Redesigning a nanobody against a four-helix bundle protein, one candidate at a time

The target is a four-helix bundle protein from Candidatus Firestonebacteria bacterium RIFOXYC2_FULL_39_67. Every structure and every effect on binding described here was computed, and none was measured.

Target sequence, numbered from its first residue: MKAERFEDLNIYKEARVLAKDIYEISRLPGFEKDFYLVGQIRRSAVSIMSNIAEGFERKGDKEFSQFLFIAKGSCGELRAQMDIIMDQGYVKDAPYKSIRNKSEKLNSMISNLIKYLRVK
Starting nanobody, also numbered straight through: QVQLQESGGGLVQPGGSLRLSCAASGSTEPFDVMGWYRQDPGKGRELVALILFGGSTMYAGSVKGRFTISRDNAKNTVYLEMSSLKPEDTAVYYCNAANLYPSDDLPIFWGQGTQVTVSS

Predicted starting complex, target first:
Amino acid sequence: MKAERFEDLNIYKEARVLAKDIYEISRLPGFEKDFYLVGQIRRSAVSIMSNIAEGFERKGDKEFSQFLFIAKGSCGELRAQMDIIMDQGYVKDAPYKSIRNKSEKLNSMISNLIKYLRVK
Amino acid sequence: QVQLQESGGGLVQPGGSLRLSCAASGSTEPFDVMGWYRQDPGKGRELVALILFGGSTMYAGSVKGRFTISRDNAKNTVYLEMSSLKPEDTAVYYCNAANLYPSDDLPIFWGQGTQVTVSS
């Protein structure tokens, strides 16, 4: 018996990688002591994953699209927070660019799935 | 040039079964998503089912439990097993395929459609 699972979605896998990167950088010396910003960016990363999973589990194309829009919003929030993190000097240029690129890639993939779901 | 070719439509009595097939040619890679849409005269197309490269599926609420989508990635072919057919399932069924690359474009390739008629 094969079951449908959100864990197999490419957008979920990408969100999981992004969340792993966020948890890693948020443990860096200096950054880890900014409890508010650590909490905010971890929440944004988890929100992307959570909304993809919840939207998928509702099993409706309209509901999935609505949750994907929320996940897309969380991608934008995370990108903005990364700019703050970089401006505070908490991360170096290479990790900053890597995470920002992953968030942009994920945002584009989510957008294309939304477009597909809304084809008439 | 990508081309999609549907087969398997026809006339069936209520409660009957049909199996639709759609083969994609002109692409060397499996598509990220393949799906089936259906259309009543004078209306837009509506999603019936989709299947992602990894095997994850979604169904319209009106067909869940009665229809099964599957794909053969090696053949670039998507199938729709339709059972317990109702007069409301009468429509032209279109297959489609797309790649969900992180880009602004989402080219969706469509088949020409196959008629399914459920009539007593």
């Amino acid at each position: 018996m094969k079951a449908e699972r959100f864990e197999d979605l490419n957008i979920y896998k990408e969100a999981r990688v992004l969340a792993k990167d966020i948890y890693e950088i948020s443990r860096l010396p200096g950054f880890e002591k900014d409890f508010y910003l650590v909490g905010q960016i971890r929440r944004s990363a988890v929100s992307i994953m959570s909304n993809i999973a919840e939207g998928f589990e509702r099993k409706g194309d309209k509901e999935f699209s609505q949750f994907l829009f929320i996940a897309k919003g969380s991608c934008g929030e995370l990108r903005a927070q990364m700019d703050i993190i970089m401006d505070q000097g908490y991360v170096k240029d290479a990790p900053y660019k890597s995470i920002r690129n992953k968030s942009e890639k994920l945002n584009s993939m989510i957008s294309n799935l939304i477009k597909y779901l809304r084809v008439k | 040039q990508v081309q999609l070719q549907e087969s398997g439509g026809g006339l069936v009595q209520p409660g009957g079964s049909l199996r639709l097939s759609c083969a994609a040619s002109g692409s060397t890679e499996p598509f990220d998503v393949m799906g089936w849409y259906r259309q009543d005269p004078g209306k837009g197309r509506e999603l019936v089912a989709l299947i992602l490269f990894g095997g994850s599926t979604m169904y319209a609420g009106s067909v869940k439990g009665r229809f099964t989508i599957s794909r053969d990635n090696a053949k670039n072919t998507v199938y729709l097993e339709m059972s317990s057919l109702k007069p409301e399932d009468t429509a032209v069924y279109y297959c489609n395929a797309a790649n969900l690359y992180p880009s602004d474009d989402l080219p969706i390739f469509w088949g020409q459609g196959t008629q399914v008629t459920v009539s007593s």

1. The first candidate carried Ser56Ile, in CDR2. It was predicted to leave binding about where it was, so the working design kept its serine. Ser56 had used its side chain to hydrogen-bond the backbone of the target's Arg5, while resting against Leu9 and Phe56. Isoleucine lost that hydrogen bond but kept both neighbours and added Asp8. Greasy contact probably made up for the lost polar one.

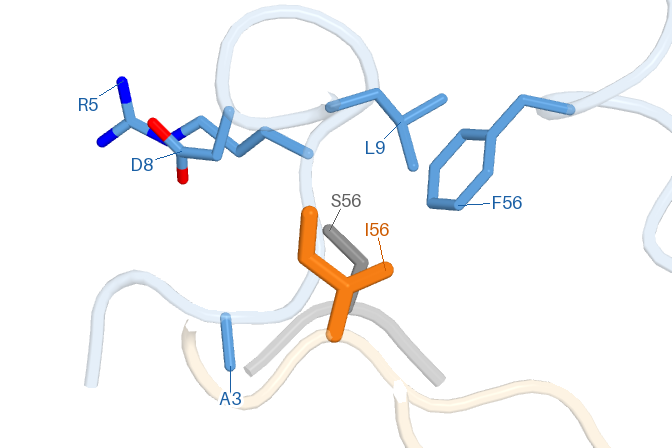
Ser56Ile, with the old side chain in gray, the new one in orange and the target's Ala3, Arg5, Asp8, Leu9 and Phe56 in blue. Only one of the repeated predictions is pictured each time, with dashes for its possible hydrogen bonds; some don't hold up in repeat predictions, and the text doesn't count them.

2. Next came Thr57Ser, one position along in CDR2. The modelled interaction was essentially unchanged, and threonine stayed. Thr57 had both hydrogen-bonded the target's Glu4 and lain against it. Serine kept the hydrogen bond but lost the packing, which fits a side chain that has the same hydroxyl and one methyl fewer. That methyl seemed to matter little here.

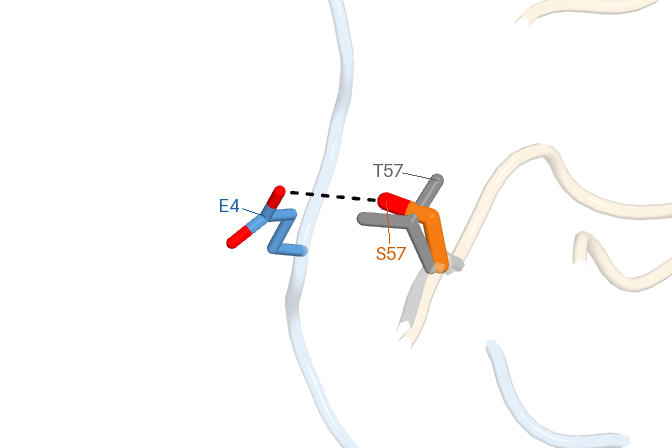
Thr57Ser beside the target's Glu4.

3. The third candidate was Ile108Thr, late in CDR3. It was expected to reduce affinity, by a plain margin, and was set aside. Ile108 had sat against Val119, near the target's C-terminal end. The model could not place the threonine reliably, so there were no new contacts to compare. A likely reason is that threonine, being more polar, suits a greasy neighbour such as valine less well.

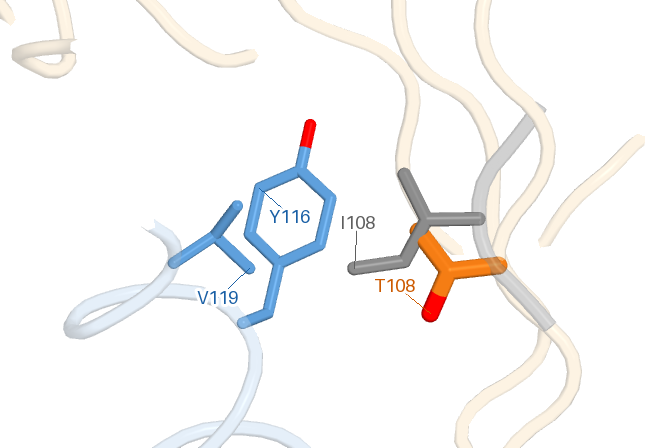
Ile108Thr near the target's Tyr116 and Val119.

4. Position 57 came up again, this time as Thr57Asp. Once more, no real change in binding was predicted, and the working design stood. The hydrogen bond to the target's Glu4 disappeared, leaving only a faint touch on Phe56. Aspartate and glutamate are both negatively charged, so a penalty might have been expected. Its absence suggests that the Glu4 contact carried little weight in the model.

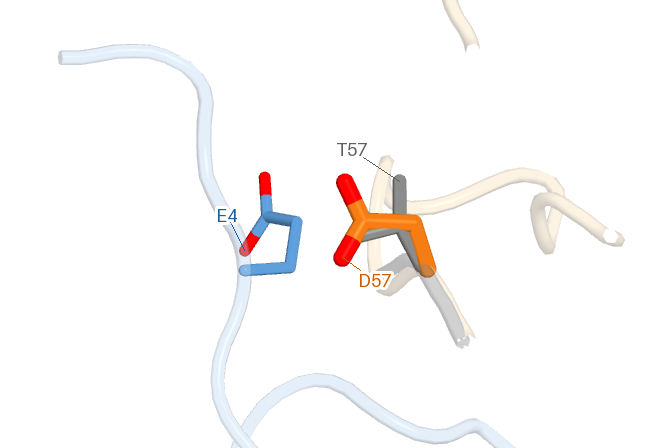
Thr57Asp beside the target's Glu4.

5. The fifth candidate joined two swaps, Leu52Val/Ile108Met, one in CDR2 and one in CDR3. Together they were predicted to have next to no effect on binding, and neither was kept. Val52 still rested against the target's Leu9, as Leu52 had. Met108 held on to Val119 and also reached Tyr116, while the nanobody's Ala98 picked up Tyr116 too. All the side chains exchanged were greasy, which may be why so little moved, although a pair cannot show what each swap did alone.

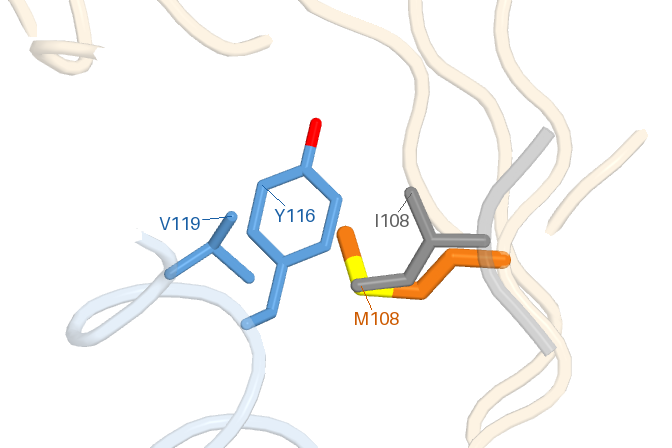
Ile108Met near the target's Tyr116 and Val119.

6. Tyr59Met, at the far end of CDR2, followed. Predicted affinity held level, and the tyrosine remained. It had made only slight contact with the target's Glu4 and Lys59, and methionine kept just a trace of the Lys59 contact. With so little touching the target before or after, a flat result was unsurprising.

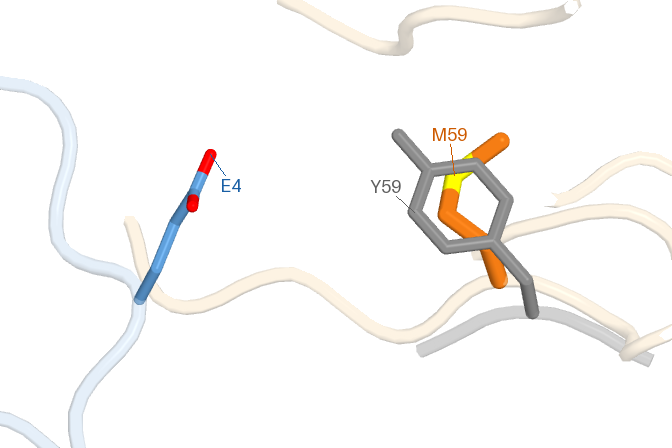
Tyr59Met near the target's Glu4.

7. The seventh candidate was Asp104Pro, in the middle of CDR3. It was predicted to boost binding, by a plain margin, and it became the working design. The backbone at 104 hydrogen-bonded the target's Lys115 both before and after, so that contact does not explain the gain. What did change was nearby: the nanobody's Tyr101 now lay against Met109. That extra contact may have helped, but the model does not show why proline in particular was favored.

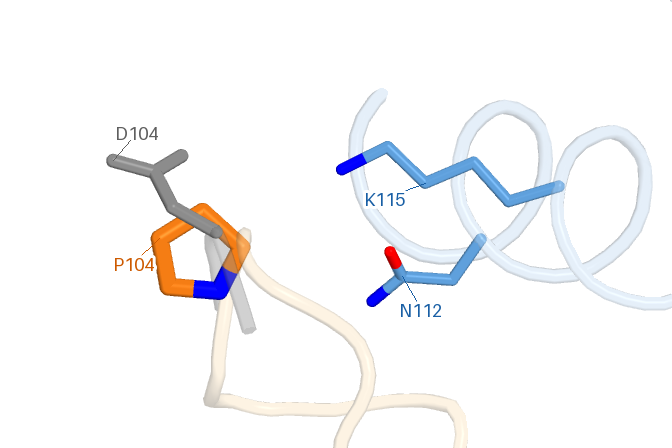
Asp104Pro near the target's Asn112 and Lys115.

8. Then came Asn96Tyr, at the start of CDR3. The modelled interaction got far weaker, and asparagine was retained. Asn96 had hydrogen-bonded the target's Tyr116 and rested against it. The tyrosine had no dependable placement, so its contacts cannot be read. Tyrosine is much larger than asparagine, and this spot probably had no room for the extra bulk.

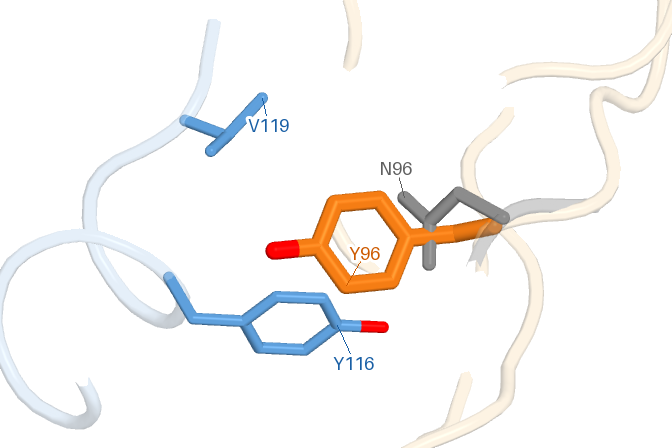
Asn96Tyr laid onto the earlier design's pose, with the target's Tyr116 and Val119.

9. Val33Leu, in CDR1, was the ninth candidate. It was expected to neither enhance nor reduce affinity noticeably, and valine stayed. Both side chains lay against the target's Tyr116. Next door, the hydrogen bond from the backbone of the nanobody's Gly35 to Tyr116 was lost, without a visible penalty. One greasy side chain had replaced another, which probably accounts for the small effect.

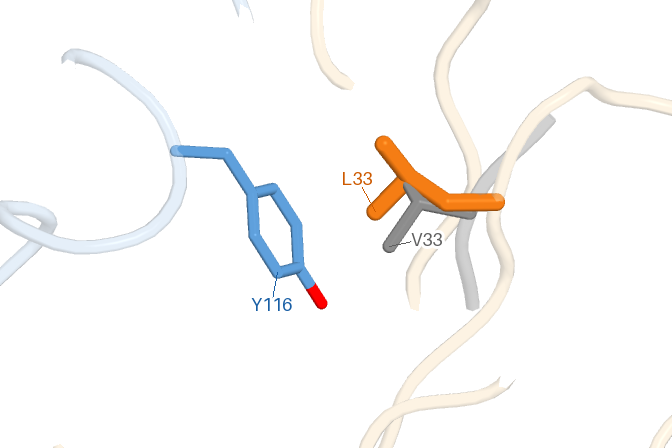
Val33Leu against the target's Tyr116.

10. Another pair followed, Tyr101Ile/Asp105His, both in CDR3. Together they were predicted to diminish binding, plainly though not drastically, and both were dropped. Tyr101 had been lying across the target's Lys105, Ser108 and Met109, whereas Asp105 had no steady contact. Neither new side chain could be placed with confidence. Losing the broad aromatic ring of Tyr101 is a reasonable suspect, but the pair does not isolate it.

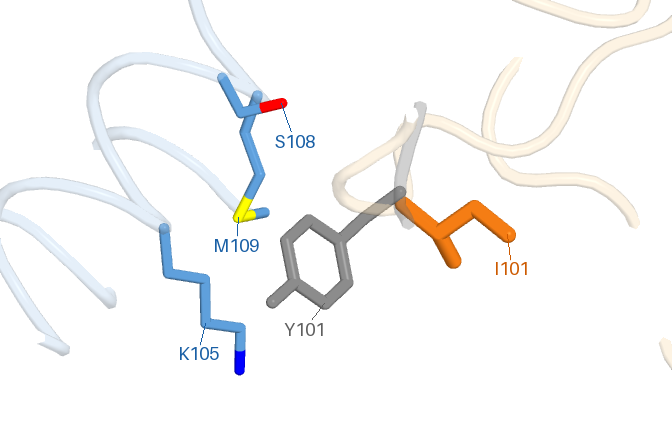
Tyr101Ile near the target's Lys105, Ser108 and Met109.

11. The eleventh candidate combined Glu29Arg in CDR1 with Leu52Phe in CDR2. The modelled interaction became much stronger, and both swaps entered the working design. Leu52 had rested on the target's Leu9 alone, while Phe52 covered Leu9 and Leu113. Residue 29 had no steady contact in either form. Around them, Met58 gained Phe56 and Lys59, and Leu100 gained a backbone hydrogen bond with Met109, while Ser56 let go of Leu9. The larger, greasy phenylalanine probably contributed, though the arginine's share was never separated out.

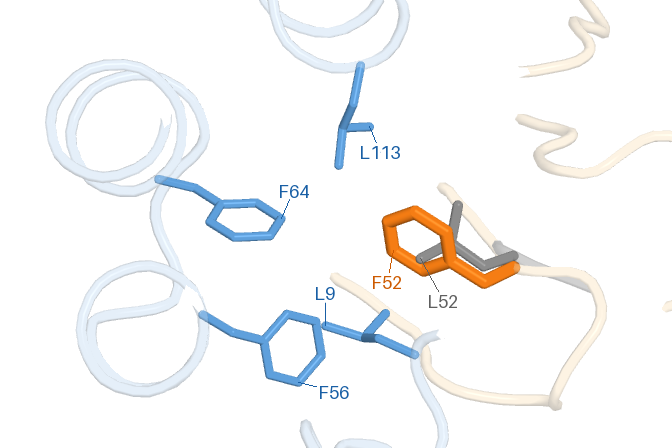
Leu52Phe near the target's Leu9, Phe56, Phe64 and Leu113.

12. Two tryptophans were tried together next, as Met34Trp/Tyr59Trp. The prediction was a near tie, so the working design went on without them. Residue 34, in CDR1, made only marginal contact with the target's Tyr116 in both forms. Trp59 gained a hydrogen bond to Glu4. Against that, the nanobody's Tyr37 lost its contacts with Tyr116, and Leu100 lost its backbone hydrogen bond with Met109. These gains and losses may have cancelled out.

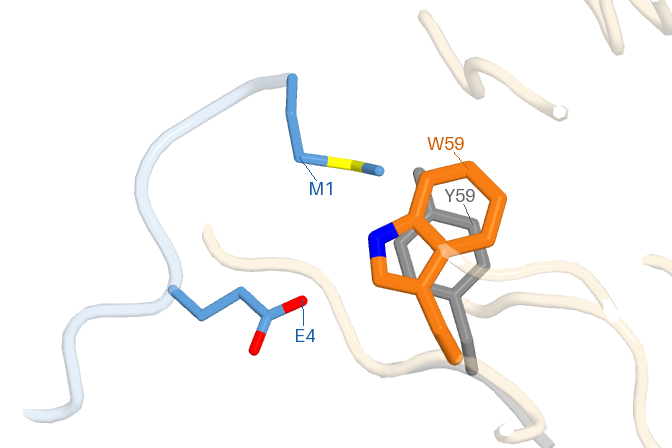
Tyr59Trp near the target's Met1 and Glu4.

13. Position 56 returned with Ser56Pro. This swap was expected to enhance affinity, by a plain margin, and it joined the working design. Serine's hydrogen bond to the backbone of the target's Arg5 was lost. In its place, proline rested on Asp8, Leu9 and Phe56, and the neighbouring Thr57 hydrogen-bonded Glu4. Isoleucine had reached the same three residues earlier with no benefit, before Phe52 was present, so the contacts alone do not explain why proline did better.

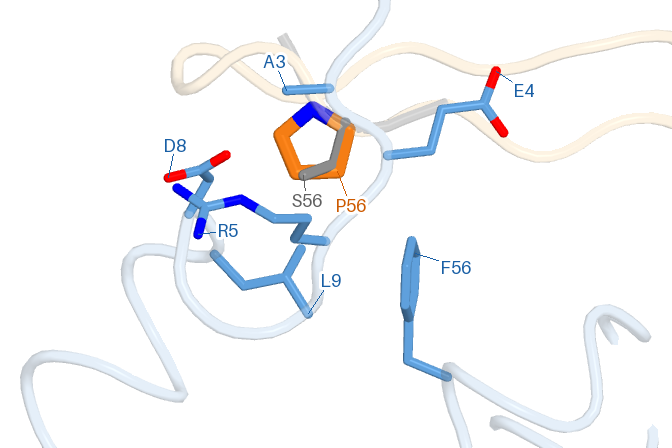
Ser56Pro near the target's Ala3, Glu4, Arg5, Asp8, Leu9 and Phe56.

14. The next candidate paired Leu100Phe with Asp105Lys, both in CDR3. It was predicted to diminish binding, again by a plain margin, and was not carried forward. Phe100 kept the target's Met109, Asn112 and Leu113 and added Tyr116, but lost a backbone hydrogen bond with Met109. Asp105 had by now formed a salt bridge with Lys115. Lysine lost it, and like charges repel, so this swap may have been the costly one, although the pair leaves that open.

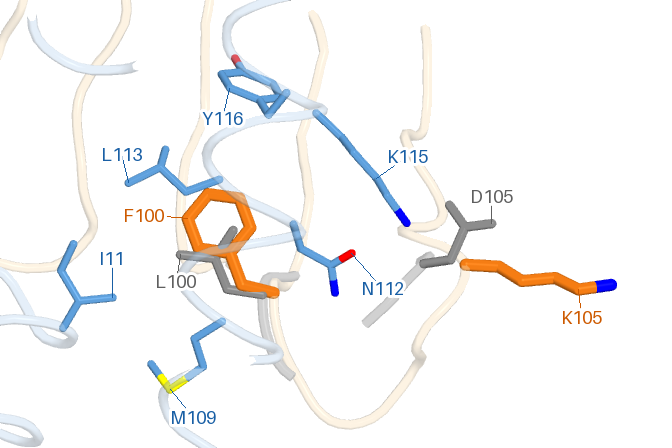
Leu100Phe/Asp105Lys near the target's Ile11, Met109, Asn112, Leu113, Lys115 and Tyr116.

15. Leu100Asp then tested the same position alone. The modelled interaction got far weaker, and leucine stayed. Leu100 had lain against the target's Met109, Asn112 and Leu113, with backbone hydrogen bonds to the first two. Aspartate kept only light contact with Asn10, Met109 and Asn112. A charged side chain is a poor match for greasy methionine and leucine, which probably explains much of the loss.

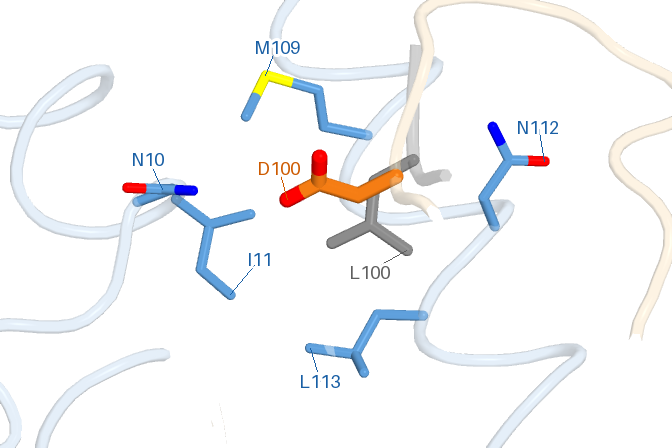
Leu100Asp near the target's Asn10, Ile11, Met109, Asn112 and Leu113.

16. Pro104His/Asp105Lys came next in CDR3. The pair was expected to reduce affinity, plainly but not severely, and the working design was unchanged. Pro104 had rested on the target's Ser108, while His104 only grazed Lys115. Lys105 had no steady contact, so the salt bridge between Asp105 and Lys115 was gone once more. That loss of opposite charges is a likely contributor, but histidine's part cannot be separated from it.

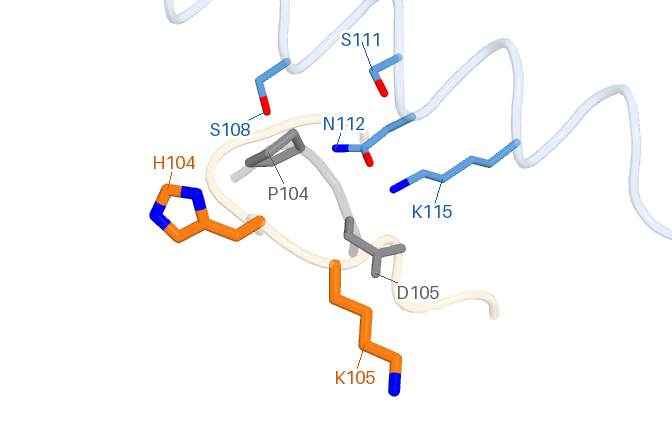
Pro104His/Asp105Lys near the target's Ser108, Ser111, Asn112 and Lys115.

17. Val33Ile revisited CDR1. Predicted binding hardly shifted, and valine was kept. Isoleucine lay against the target's Tyr116 just as valine had, and the backbone hydrogen bond from Gly35 was lost, as it had been with leucine. A slightly larger greasy side chain seemed to be tolerated here but not rewarded.

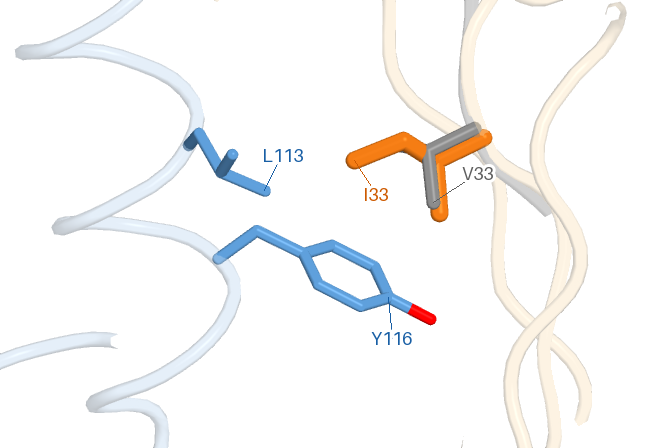
Val33Ile near the target's Leu113 and Tyr116.

18. Gly35Asp, also in CDR1, was predicted to diminish binding severely, and glycine stayed. Its backbone had hydrogen-bonded the target's Tyr116, and the aspartate could not be placed reliably. Both swaps at Val33 had lost that same hydrogen bond at no cost, so its loss alone is an unlikely cause. Glycine has no side chain, and the added bulk and charge are more plausible culprits.

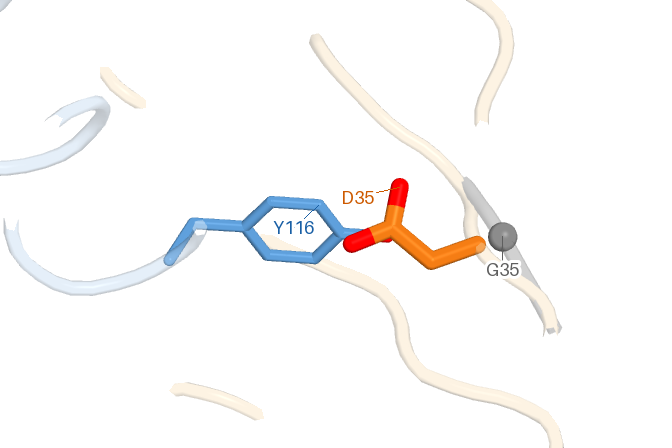
Gly35Asp laid onto the earlier design's pose, with the target's Tyr116.

The best design overall was therefore the one that took up Ser56Pro. It differed from the start by Glu29Arg, Leu52Phe, Ser56Pro and Asp104Pro, and its predicted binding was far stronger.

Final nanobody: QVQLQESGGGLVQPGGSLRLSCAASGSTRPFDVMGWYRQDPGKGRELVALIFFGGPTMYAGSVKGRFTISRDNAKNTVYLEMSSLKPEDTAVYYCNAANLYPSPDLPIFWGQGTQVTVSS

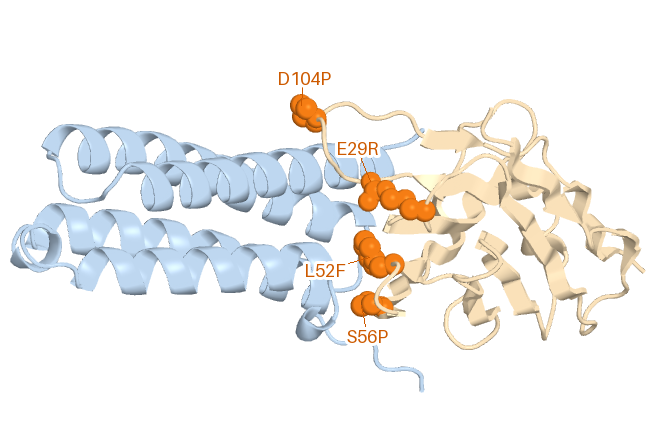
The whole final complex, with the target in pale blue, the nanobody in pale orange and the side chains that differ from the start as orange spheres.

What, then, do the predictions favor against this target? Much of the interface gathers around the target's Tyr116. There, position 33 accepts valine, leucine or isoleucine, while position 35 is best left as glycine and position 96 as asparagine, since a charge at 35 or a large ring at 96 was heavily penalised.

Where the target offers Leu9, Met109, Leu113 and Val119, greasy side chains are favored. Leucine suits position 100, and aspartate there should be avoided. Isoleucine suits 108, where threonine did worse and methionine, tried only in a pair, made no difference. Phenylalanine at 52 looks valuable, though it arrived together with Glu29Arg. Proline is favored at 56, at least with Phe52 in place.

Near the target's Lys115, a negative charge at position 105 is the safer choice: both pairs that put lysine there lost ground, although neither isolates it. Proline is favored at 104 over aspartate, and tyrosine at 101 is worth keeping, with the caution that its only replacement was also part of a pair. Positions 57 and 59 tolerated every change tried, so they offer freedom but, so far, no predicted gain.